# A minibinder for the helical face of an isochorismatase-like protein

A proline sits within a helix on the target, an isochorismatase-like domain-containing protein from an Erysipelotrichaceae bacterium. Around its ring lie other nonpolar side chains and several charged ones. A 92-residue minibinder meets this surface with a beta sheet. The structures and binding effects described here, however plausible, are computed predictions, not measurements.

Target sequence: MTQKNEVLIVIDMLKGFLDKGPLADPSIRQIIPENVKLIKSFLSEDKPVLSFQDAHDADALEFENYPSHCLKGSVESELVDELKVFEDQMIKIEKNTTNGFFAPDFQRFLTQSPNLSKITVTGCCTDICVMNFAITMKTYCQTIQKPITIVVVEKAVDTFGLPGHDKLTTHQSALGMMRGAGILIQ

Starting binder: SKTKKMFKTLAKFLEKSEELRELVEDAFDIEDLKENKPALNGEPTAVEVDGKYVLLFISDDMLLTFVIDGDTLKATKYSKDGIKELTVKVKN

Backbone model:
């Protein structure tokens, strides 16, 4: 890893969420252009890009709340084709929950990045994996007294729409909660 | 090179499909594709992934994506006017 002052974290831009599967909402594909732009920008400046990817065990406890999805090794757990073109230049962080902060490989990245000062977050879903990570990372930084700036890029995050889960309202509410927690929404 | 072959393959689809040409409008010139010089204000990406050609053409306000799997091309245009998709199947 060449420079560790900034990192881009791309969350769950997977076929299982954007293309097809029990949790897929293709309307989330609208954030692909901003994700591509940010990935290319970070890579061109030799800044690390992490890809948080759901890769569940068949018996994951998360399936108590969600249909089985994004099983480890499955097509659903693969990056969408538009981001898979960058796969060899990103650091893959597999997670078995909605919160990539607890992924062992992310914890190792943190240990290896003592000079980290800014984390930029993109991907899906705004109110779940994005918000869970961003708020946890923010409060972790406060706990250890390390002033890392946490940024969520509004046009690069999105959530799904279903009855009882309105896409626009939920997205805006999650941005508001993150903003209230001291996360920069850019 | 592999990149030049991918651009030439895209050019063949553009030559054979009026609907595809209408989707891309004036984003790039077919002859420039054949010469490996496609220009949307930025460096294009062309990679073979899982036996498919994936091509990304990005600018400040638009992304064009093409996924070519044999005789089938899936095109997506992302712009301020929304998302437009097209699937083209050609016989070779």
């Amino acid at each position: 890893m060449t420079q560790k002052n900034e990192v881009l974290i791309v969350i769950d831009m997977l076929k299982g969420f954007l293309d097809k599967g029990p949790l897929a909402d293709p309307s989330i594909r609208q954030i692909i252009p901003e994700n591509v732009k940010l990935i290319k920008s970070f890579l061109s400046e030799d800044k690390p890009v992490l890809s948080f990817q759901d890769a569940h065990d068949a018996d994951a406890l998360e399936f108590e709340n969600y249909p089985s999805h994004c099983l480890k090794g499955s097509v659903e757990s693969e990056l969408v084709d538009e981001l898979k073109v960058f796969e060899d230049q990103m650091i893959k962080i597999e997670k078995n929950t909605t919160n990539g902060f607890f992924a062992p490989d992310f914890q190792r990245f943190l240990t290896q990045s003592p000079n980290l000062s800014k984390i930029t977050v993109t991907g899906c879903c705004t109110d779940i994996c994005v918000m869970n990570f961003a708020i946890t990372m923010k409060t972790y930084c406060q706990t250890i007294q390390k002033p890392i700036t946490i940024v969520v890029v509004e046009k690069a995050v999105d959530t799904f729409g279903l009855p009882g889960h309105d896409k626009l309202t939920t997205h805006q509410s999650a941005l508001g909660m993150m903003r209230g927690a001291g996360i920069l929404i850019q | 090179s592999k990149t030049k072959k991918m651009f030439k393959t895209l050019a063949k689809f553009l030559e054979k499909s009026e609907e595809l040409r209408e989707l891309v409008e004036d984003a790039f010139d077919i002859e420039d594709l054949k010469e490996n010089k496609p220009a949307l204000n930025g460096e294009p990406t062309a990679v073979e992934v899982d036996g498919k050609y994936v091509l990304l053409f990005i600018s400040d306000d638009m992304l064009l994506t093409f996924v070519i799997d044999g005789d089938t091309l899936k095109a997506t245009k992302y712009s301020k006017d929304g998302i437009k998709e097209l699937t083209v199947k050609v016989k070779n």

That proline is Pro33. The site spans the target's helical stretches from Arg29 to Lys40 and from Asp81 to Phe86. Each round makes one mutation in the running best, which is replaced only when a variant improves on it.

## The central strands

Round 1 tries L63V on the binder's third strand, where leucine rests against the target's Pro33. The prediction is a large regression from the running best. No reliable bound arrangement emerges, perhaps because the shorter valine cannot reach far enough across the interface.

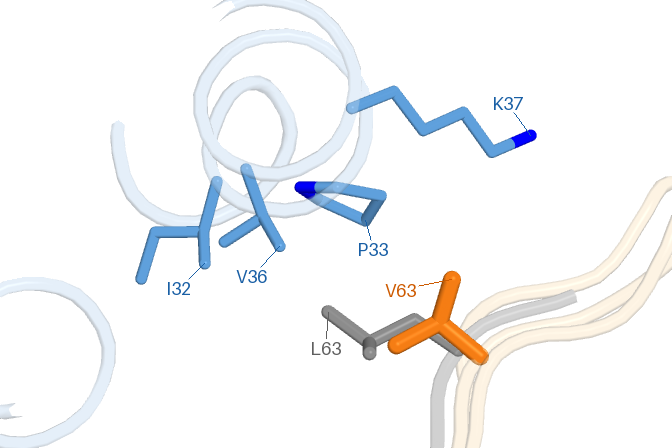
L63V near the target's Ile32, Pro33, Val36 and Lys37, with the old side chain gray, the new one orange and target residues blue. Here and below, any dashes link polar atoms that lie close in one sampled model; the text follows the consensus of the predictions, so the two can differ.

Round 2, L56P, replaces a second-strand leucine that touches the target's Val36, Glu82 and Phe86. The variant's predicted grip is far looser than before. Its placement is uncertain. Proline lacks a backbone NH, so it probably disrupts the strand as well as removing a nonpolar contact.

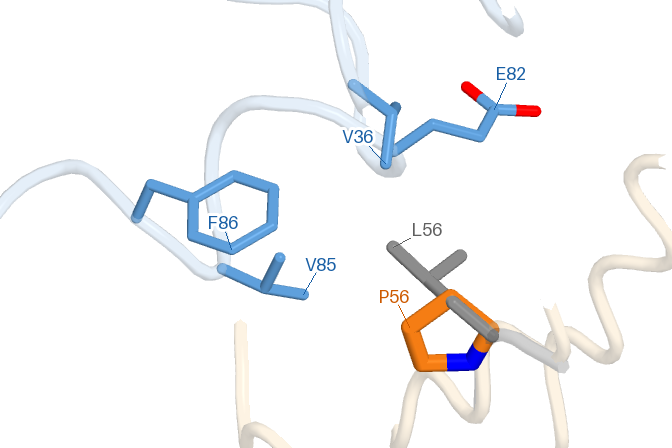
L56P laid onto the earlier design's pose, with the target's Val36, Glu82, Val85 and Phe86.

## The loops at the rim

Round 3, D60W, changes a loop aspartate whose backbone hydrogen-bonds to the target's Lys37. Of the two designs, the better predicted binder is the running best. Tryptophan finds no lasting contact, and the backbone bond disappears, although the binder's Lys52 gains a salt bridge to the target's Asp81 and approaches the like-charged Lys15.

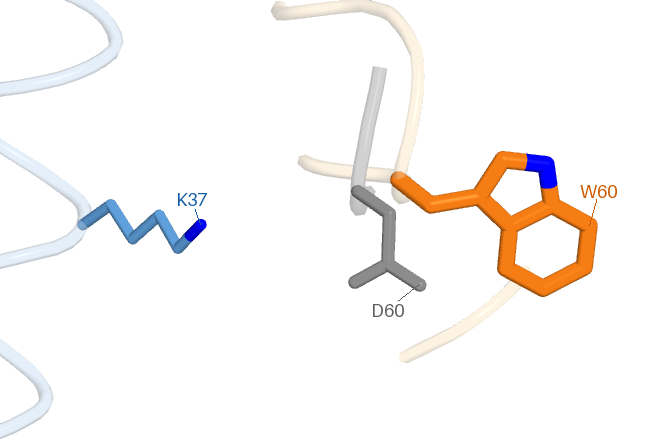
D60W beside the target's Lys37.

Round 4 puts leucine at the same Lys37 contact, with D60L. Against the target, this variant is predicted to perform worse than the running best. Leucine also fails to engage, and contacts with the target's Asp81 and Val36 lapse elsewhere. Both results suggest that aspartate helps shape this loop, or that its charge suits the nearby lysine.

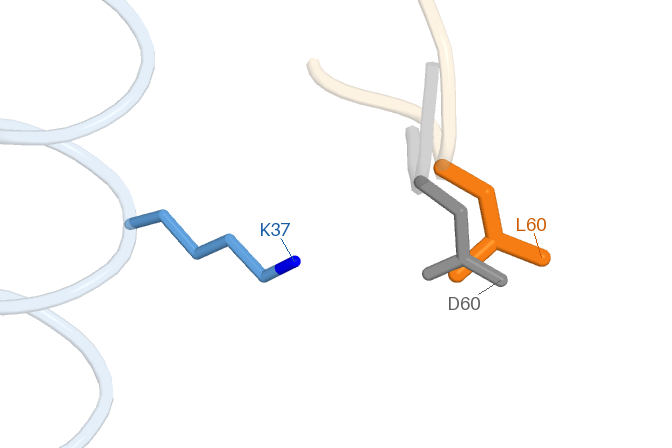
D60L beside the target's Lys37.

Round 5, D50Y, removes a loop aspartate that forms a salt bridge with the target's Lys84 while lying near the like-charged Glu78. The predicted result is a regression. The variant has no dependable docked position, so whether lost charge or added bulk is responsible remains unclear.

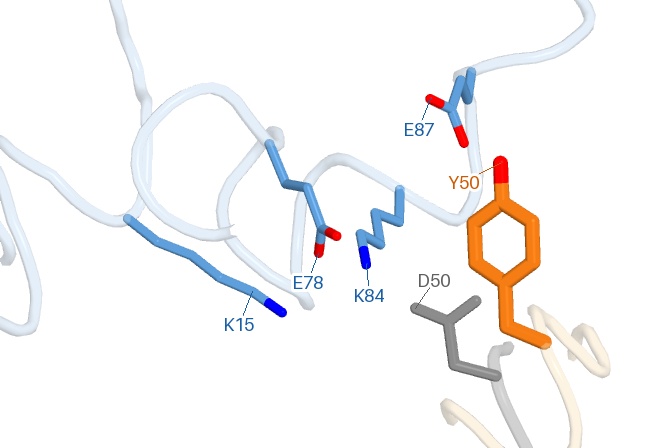
D50Y with the target's Lys15, Glu78, Lys84 and Glu87.

## Around the target's Pro33 and Lys37

Round 6, Y78L, alters a fourth-strand tyrosine that covers the target's Ile32 and Pro33 and hydrogen-bonds to Arg29. The modelled grip is much looser. The complex cannot be placed with confidence, plausibly because leucine offers neither a flat ring nor a hydroxyl.

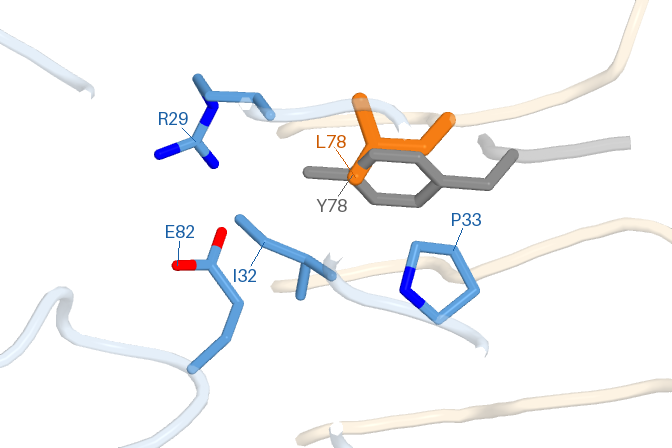
Y78L with the target's Arg29, Ile32, Pro33 and Glu82.

Round 7 returns to the leucine on the target's Pro33, with L63M. Of the two, the better predicted binder is the variant, which becomes the running best. Methionine keeps Pro33 and extends to the target's Val36, while the binder's Lys52 pairs with the target's Asp81. Taken with the valine result, this suggests that the position rewards reach.

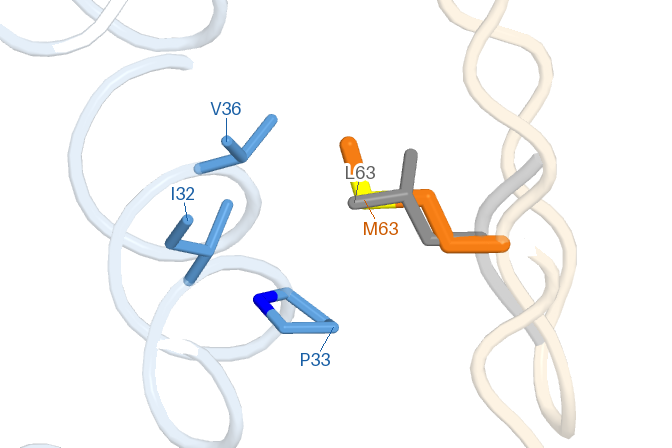
L63M with the target's Ile32, Pro33 and Val36.

Round 8, I58L, swaps a second-strand isoleucine that now leans on the target's Lys37. The variant is predicted to perform on par with the running best, so isoleucine stays. Leucine makes the same contact, and either isomer seems to suit the lysine's hydrocarbon stem.

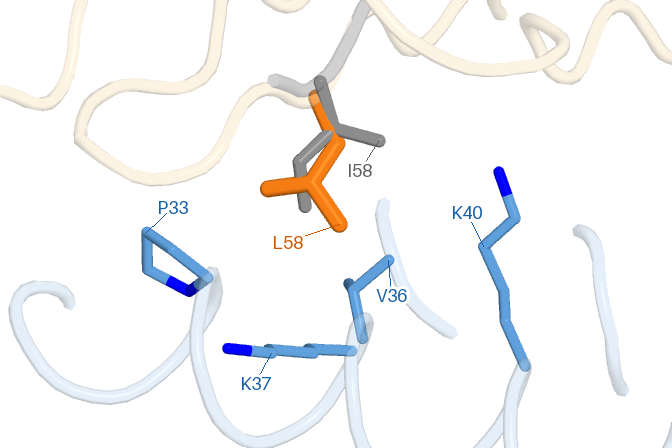
I58L with the target's Pro33, Val36, Lys37 and Lys40.

## The sheet facing the target's Asp81 and Glu82

Round 9, V54F, enlarges a second-strand valine touching the target's Asp81 and Val85. The prediction is an improvement, and Phe54 joins Met63 in the running best. The ring lies against the target's Asp81 and Lys84, probably covering their carbon stems. The binder's Leu56 gains the target's Val85, and Ile58 gains Val36 and Lys40. Meanwhile, the binder's Val49 leaves Val85, and Asp50 moves away from both Glu78 and Lys84, so its salt bridge appears dispensable here.

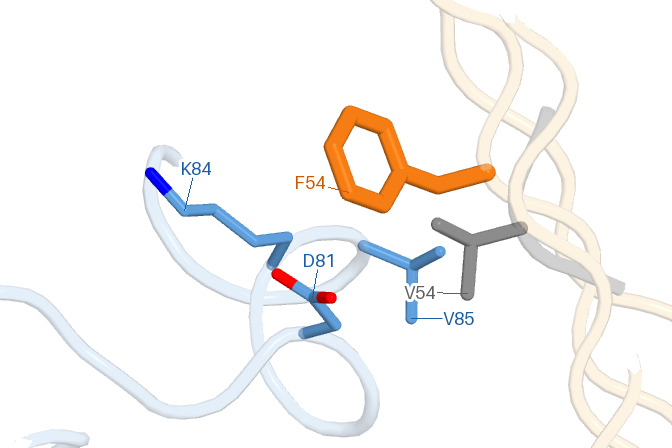
V54F with the target's Asp81, Lys84 and Val85.

Round 10, V67K, puts a charge on the third strand, where valine touches the target's Asp81. The predicted grip is far looser than before. Lysine does form a salt bridge with Asp81, but the binder's Phe54 shifts off the target's Lys84 toward Glu82 and Val85, and Leu56 loses Val85 and Phe86. The ion pair apparently cannot repay the disturbed packing.

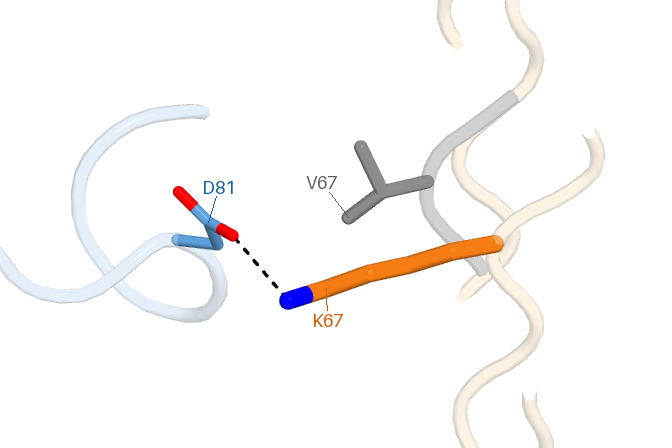
V67K beside the target's Asp81.

Round 11, Y78I, revisits the tyrosine, which now touches the target's Ile32, Pro33 and Glu82 and hydrogen-bonds to Arg29 and Glu82. The running best is the better predicted binder by a wide margin. Isoleucine retains Ile32 and Pro33 but makes no hydrogen bonds. Together with Y78L, this suggests that an aliphatic side chain cannot replace the ring and hydroxyl.

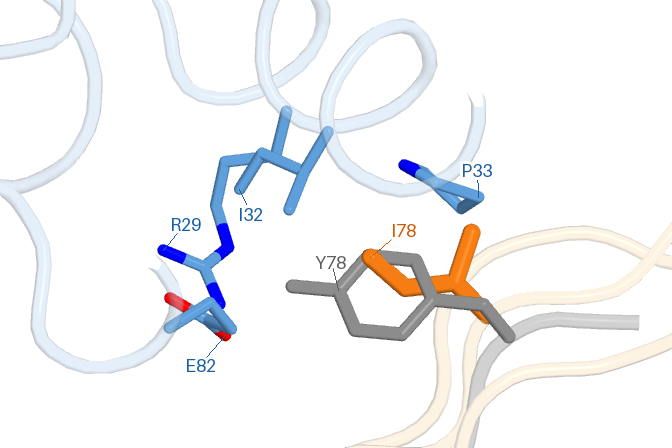
Y78I with the target's Arg29, Ile32, Pro33 and Glu82.

Round 12, T65F, replaces a third-strand threonine resting on the target's Glu82. The variant is predicted to outperform the running best, and Phe65 is carried forward. Its ring spans the target's Asp81 and Glu82, likely filling space that threonine leaves open. Its neighbours adjust: Phe54 gains the target's Val85, Leu56 trades Val85 and Phe86 for Glu82, and Val67 leaves Asp81.

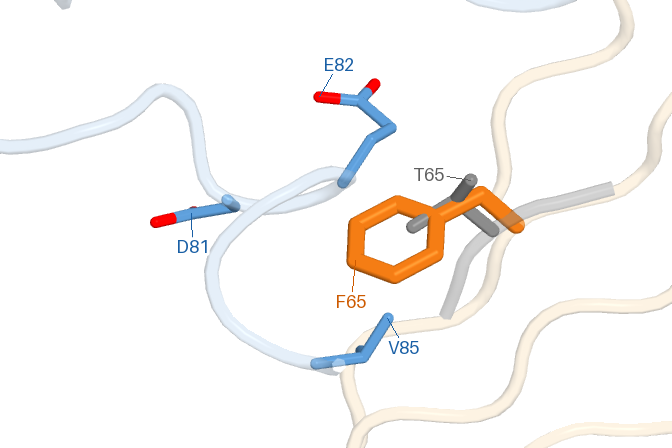
T65F with the target's Asp81, Glu82 and Val85.

## The outer loops and the middle of the sheet

Round 13, K80A, trims a binder loop lysine that has no persistent contact with the target. The prediction is essentially unchanged, and lysine stays. Alanine makes no lasting contact either, as expected away from the interface.

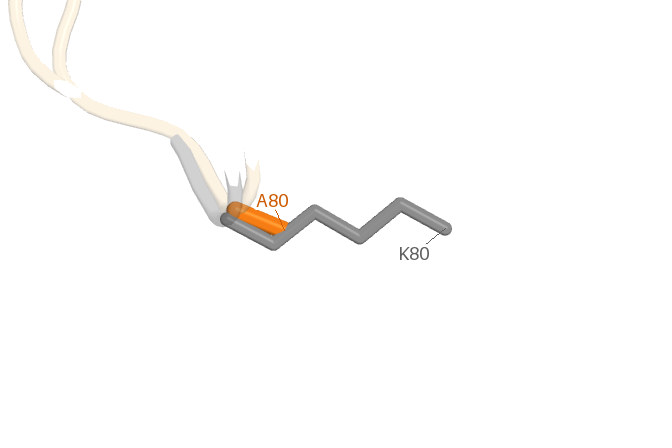
K80A, with no target residue near enough to draw.

Round 14 repeats I58L, with the isoleucine now touching the target's Pro33, Val36, Lys37 and Lys40. The predicted grip is about the same as before, and the mutation is not kept. Leucine holds only Val36 and Lys37, suggesting that the other contacts add little.

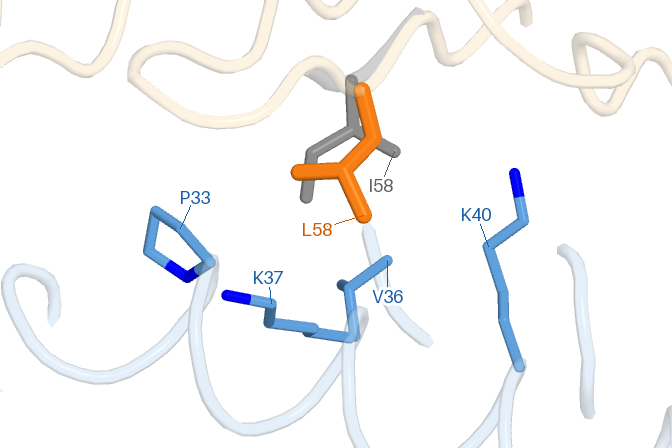
I58L in the updated binder, with the target's Pro33, Val36, Lys37 and Lys40.

Round 15, F65L, removes the ring lying across the target's Asp81 and Glu82. The running best is predicted to be the better binder. Leucine touches both residues, while the binder's Leu56 returns from the target's Glu82 to Val85 and Phe86. A broad, flat face may cover this spot more fully.

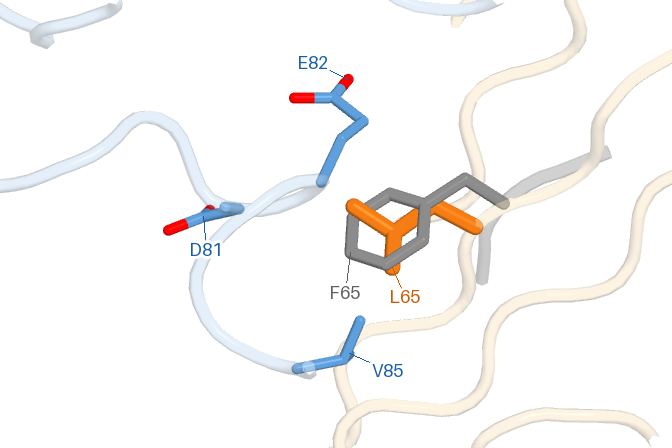
F65L with the target's Asp81, Glu82 and Val85.

Round 16, F65Y, adds a hydroxyl to that same ring over the target's Asp81 and Glu82. The variant is predicted to perform far worse than the running best. Tyrosine keeps both contacts and hydrogen-bonds to the Asp81 backbone, but the binder's Phe54 loses the target's Lys84 and Val85. Accommodating the hydroxyl may push the neighbouring ring out of place.

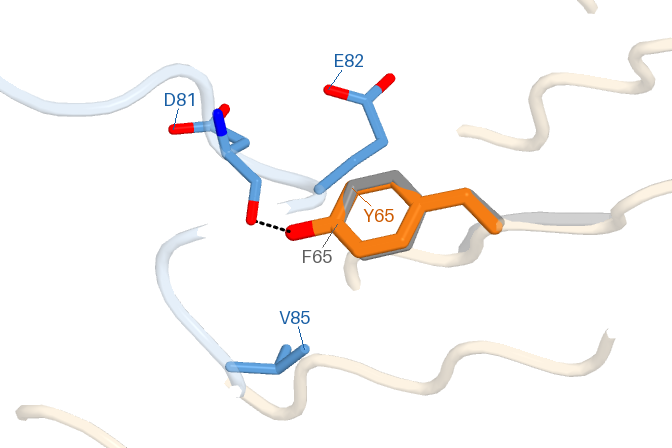
F65Y with the target's Asp81, Glu82 and Val85.

Round 17, E43D, shortens a loop glutamate whose backbone hydrogen-bonds to the target's Lys40. The prediction shows no real change, so glutamate stays. Aspartate preserves both the bond and the charge, which probably explains the tie.

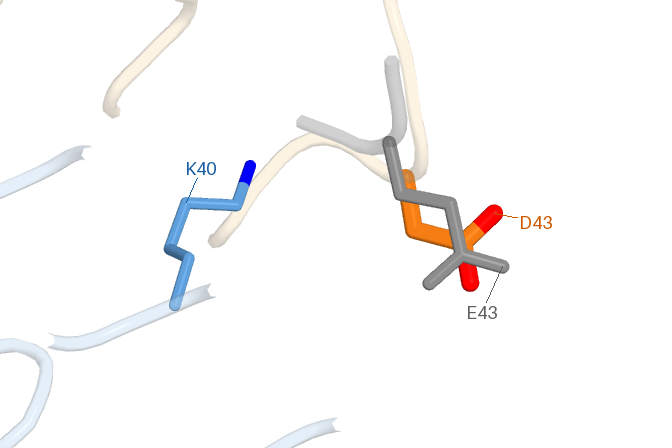
E43D beside the target's Lys40.

Round 18, I58W, enlarges the isoleucine among the target's Pro33, Val36, Lys37 and Lys40. The modelled grip is looser than before. Tryptophan touches only Lys37, and the binder's Asp60 loses its backbone bond to that lysine. A space that accepts leucine seems too tight for an indole.

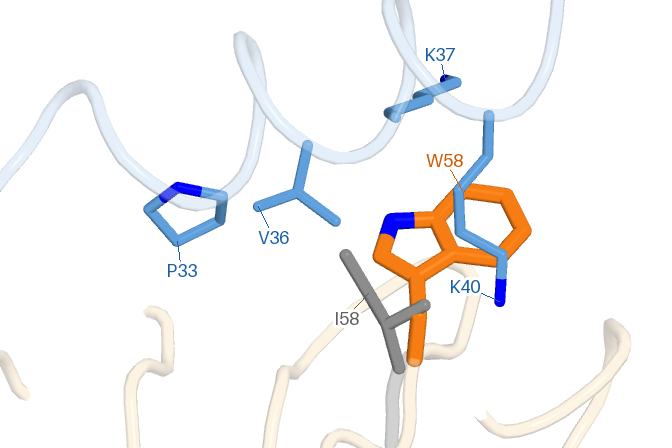
I58W with the target's Pro33, Val36, Lys37 and Lys40.

## The whole interface

The best design overall comes from round 12 and carries L63M, V54F and T65F. It is predicted to bind far better than the starting design, with a confidently modelled interface.

Final binder: SKTKKMFKTLAKFLEKSEELRELVEDAFDIEDLKENKPALNGEPTAVEVDGKYFLLFISDDMMLFFVIDGDTLKATKYSKDGIKELTVKVKN

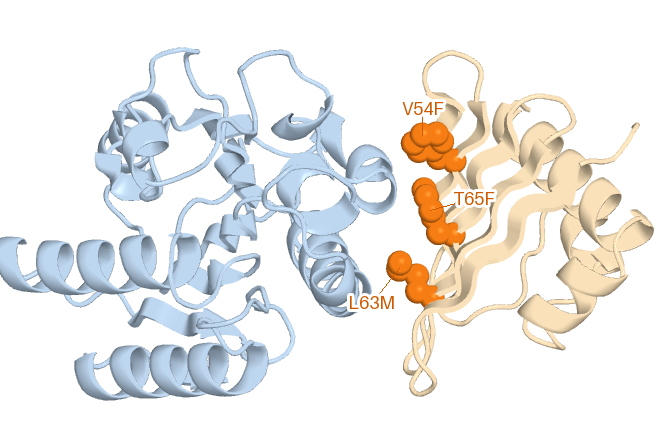
The final complex, with the target pale blue, the binder pale orange and the side chains changed from the start as orange spheres.

The predictions favor nonpolar coverage of this site, even over its charged residues. Along the target's Asp81 to Val85, they favor phenylalanine at binder positions 54 and 65, with the unchanged Thr45 and Val47 also resting on Val85. Over the target's Pro33 and Val36, they favor a long, flexible methionine at 63 and a medium aliphatic side chain at 58, with Leu56 alongside. The binder's Tyr78 supplies a ring for the target's Ile32 and Pro33 and hydrogen bonds to Arg29 and Glu82. At the rim, aspartate is favored at 60, and either acidic residue serves at 43.

The predictions argue against proline at 56, valine at 63, tryptophan at 58, aliphatic replacements at 78, and bulky hydrophobic residues at loop positions 50 and 60. They also disfavor lysine at 67 and tyrosine at 65, where a new polar bond comes with lost packing nearby.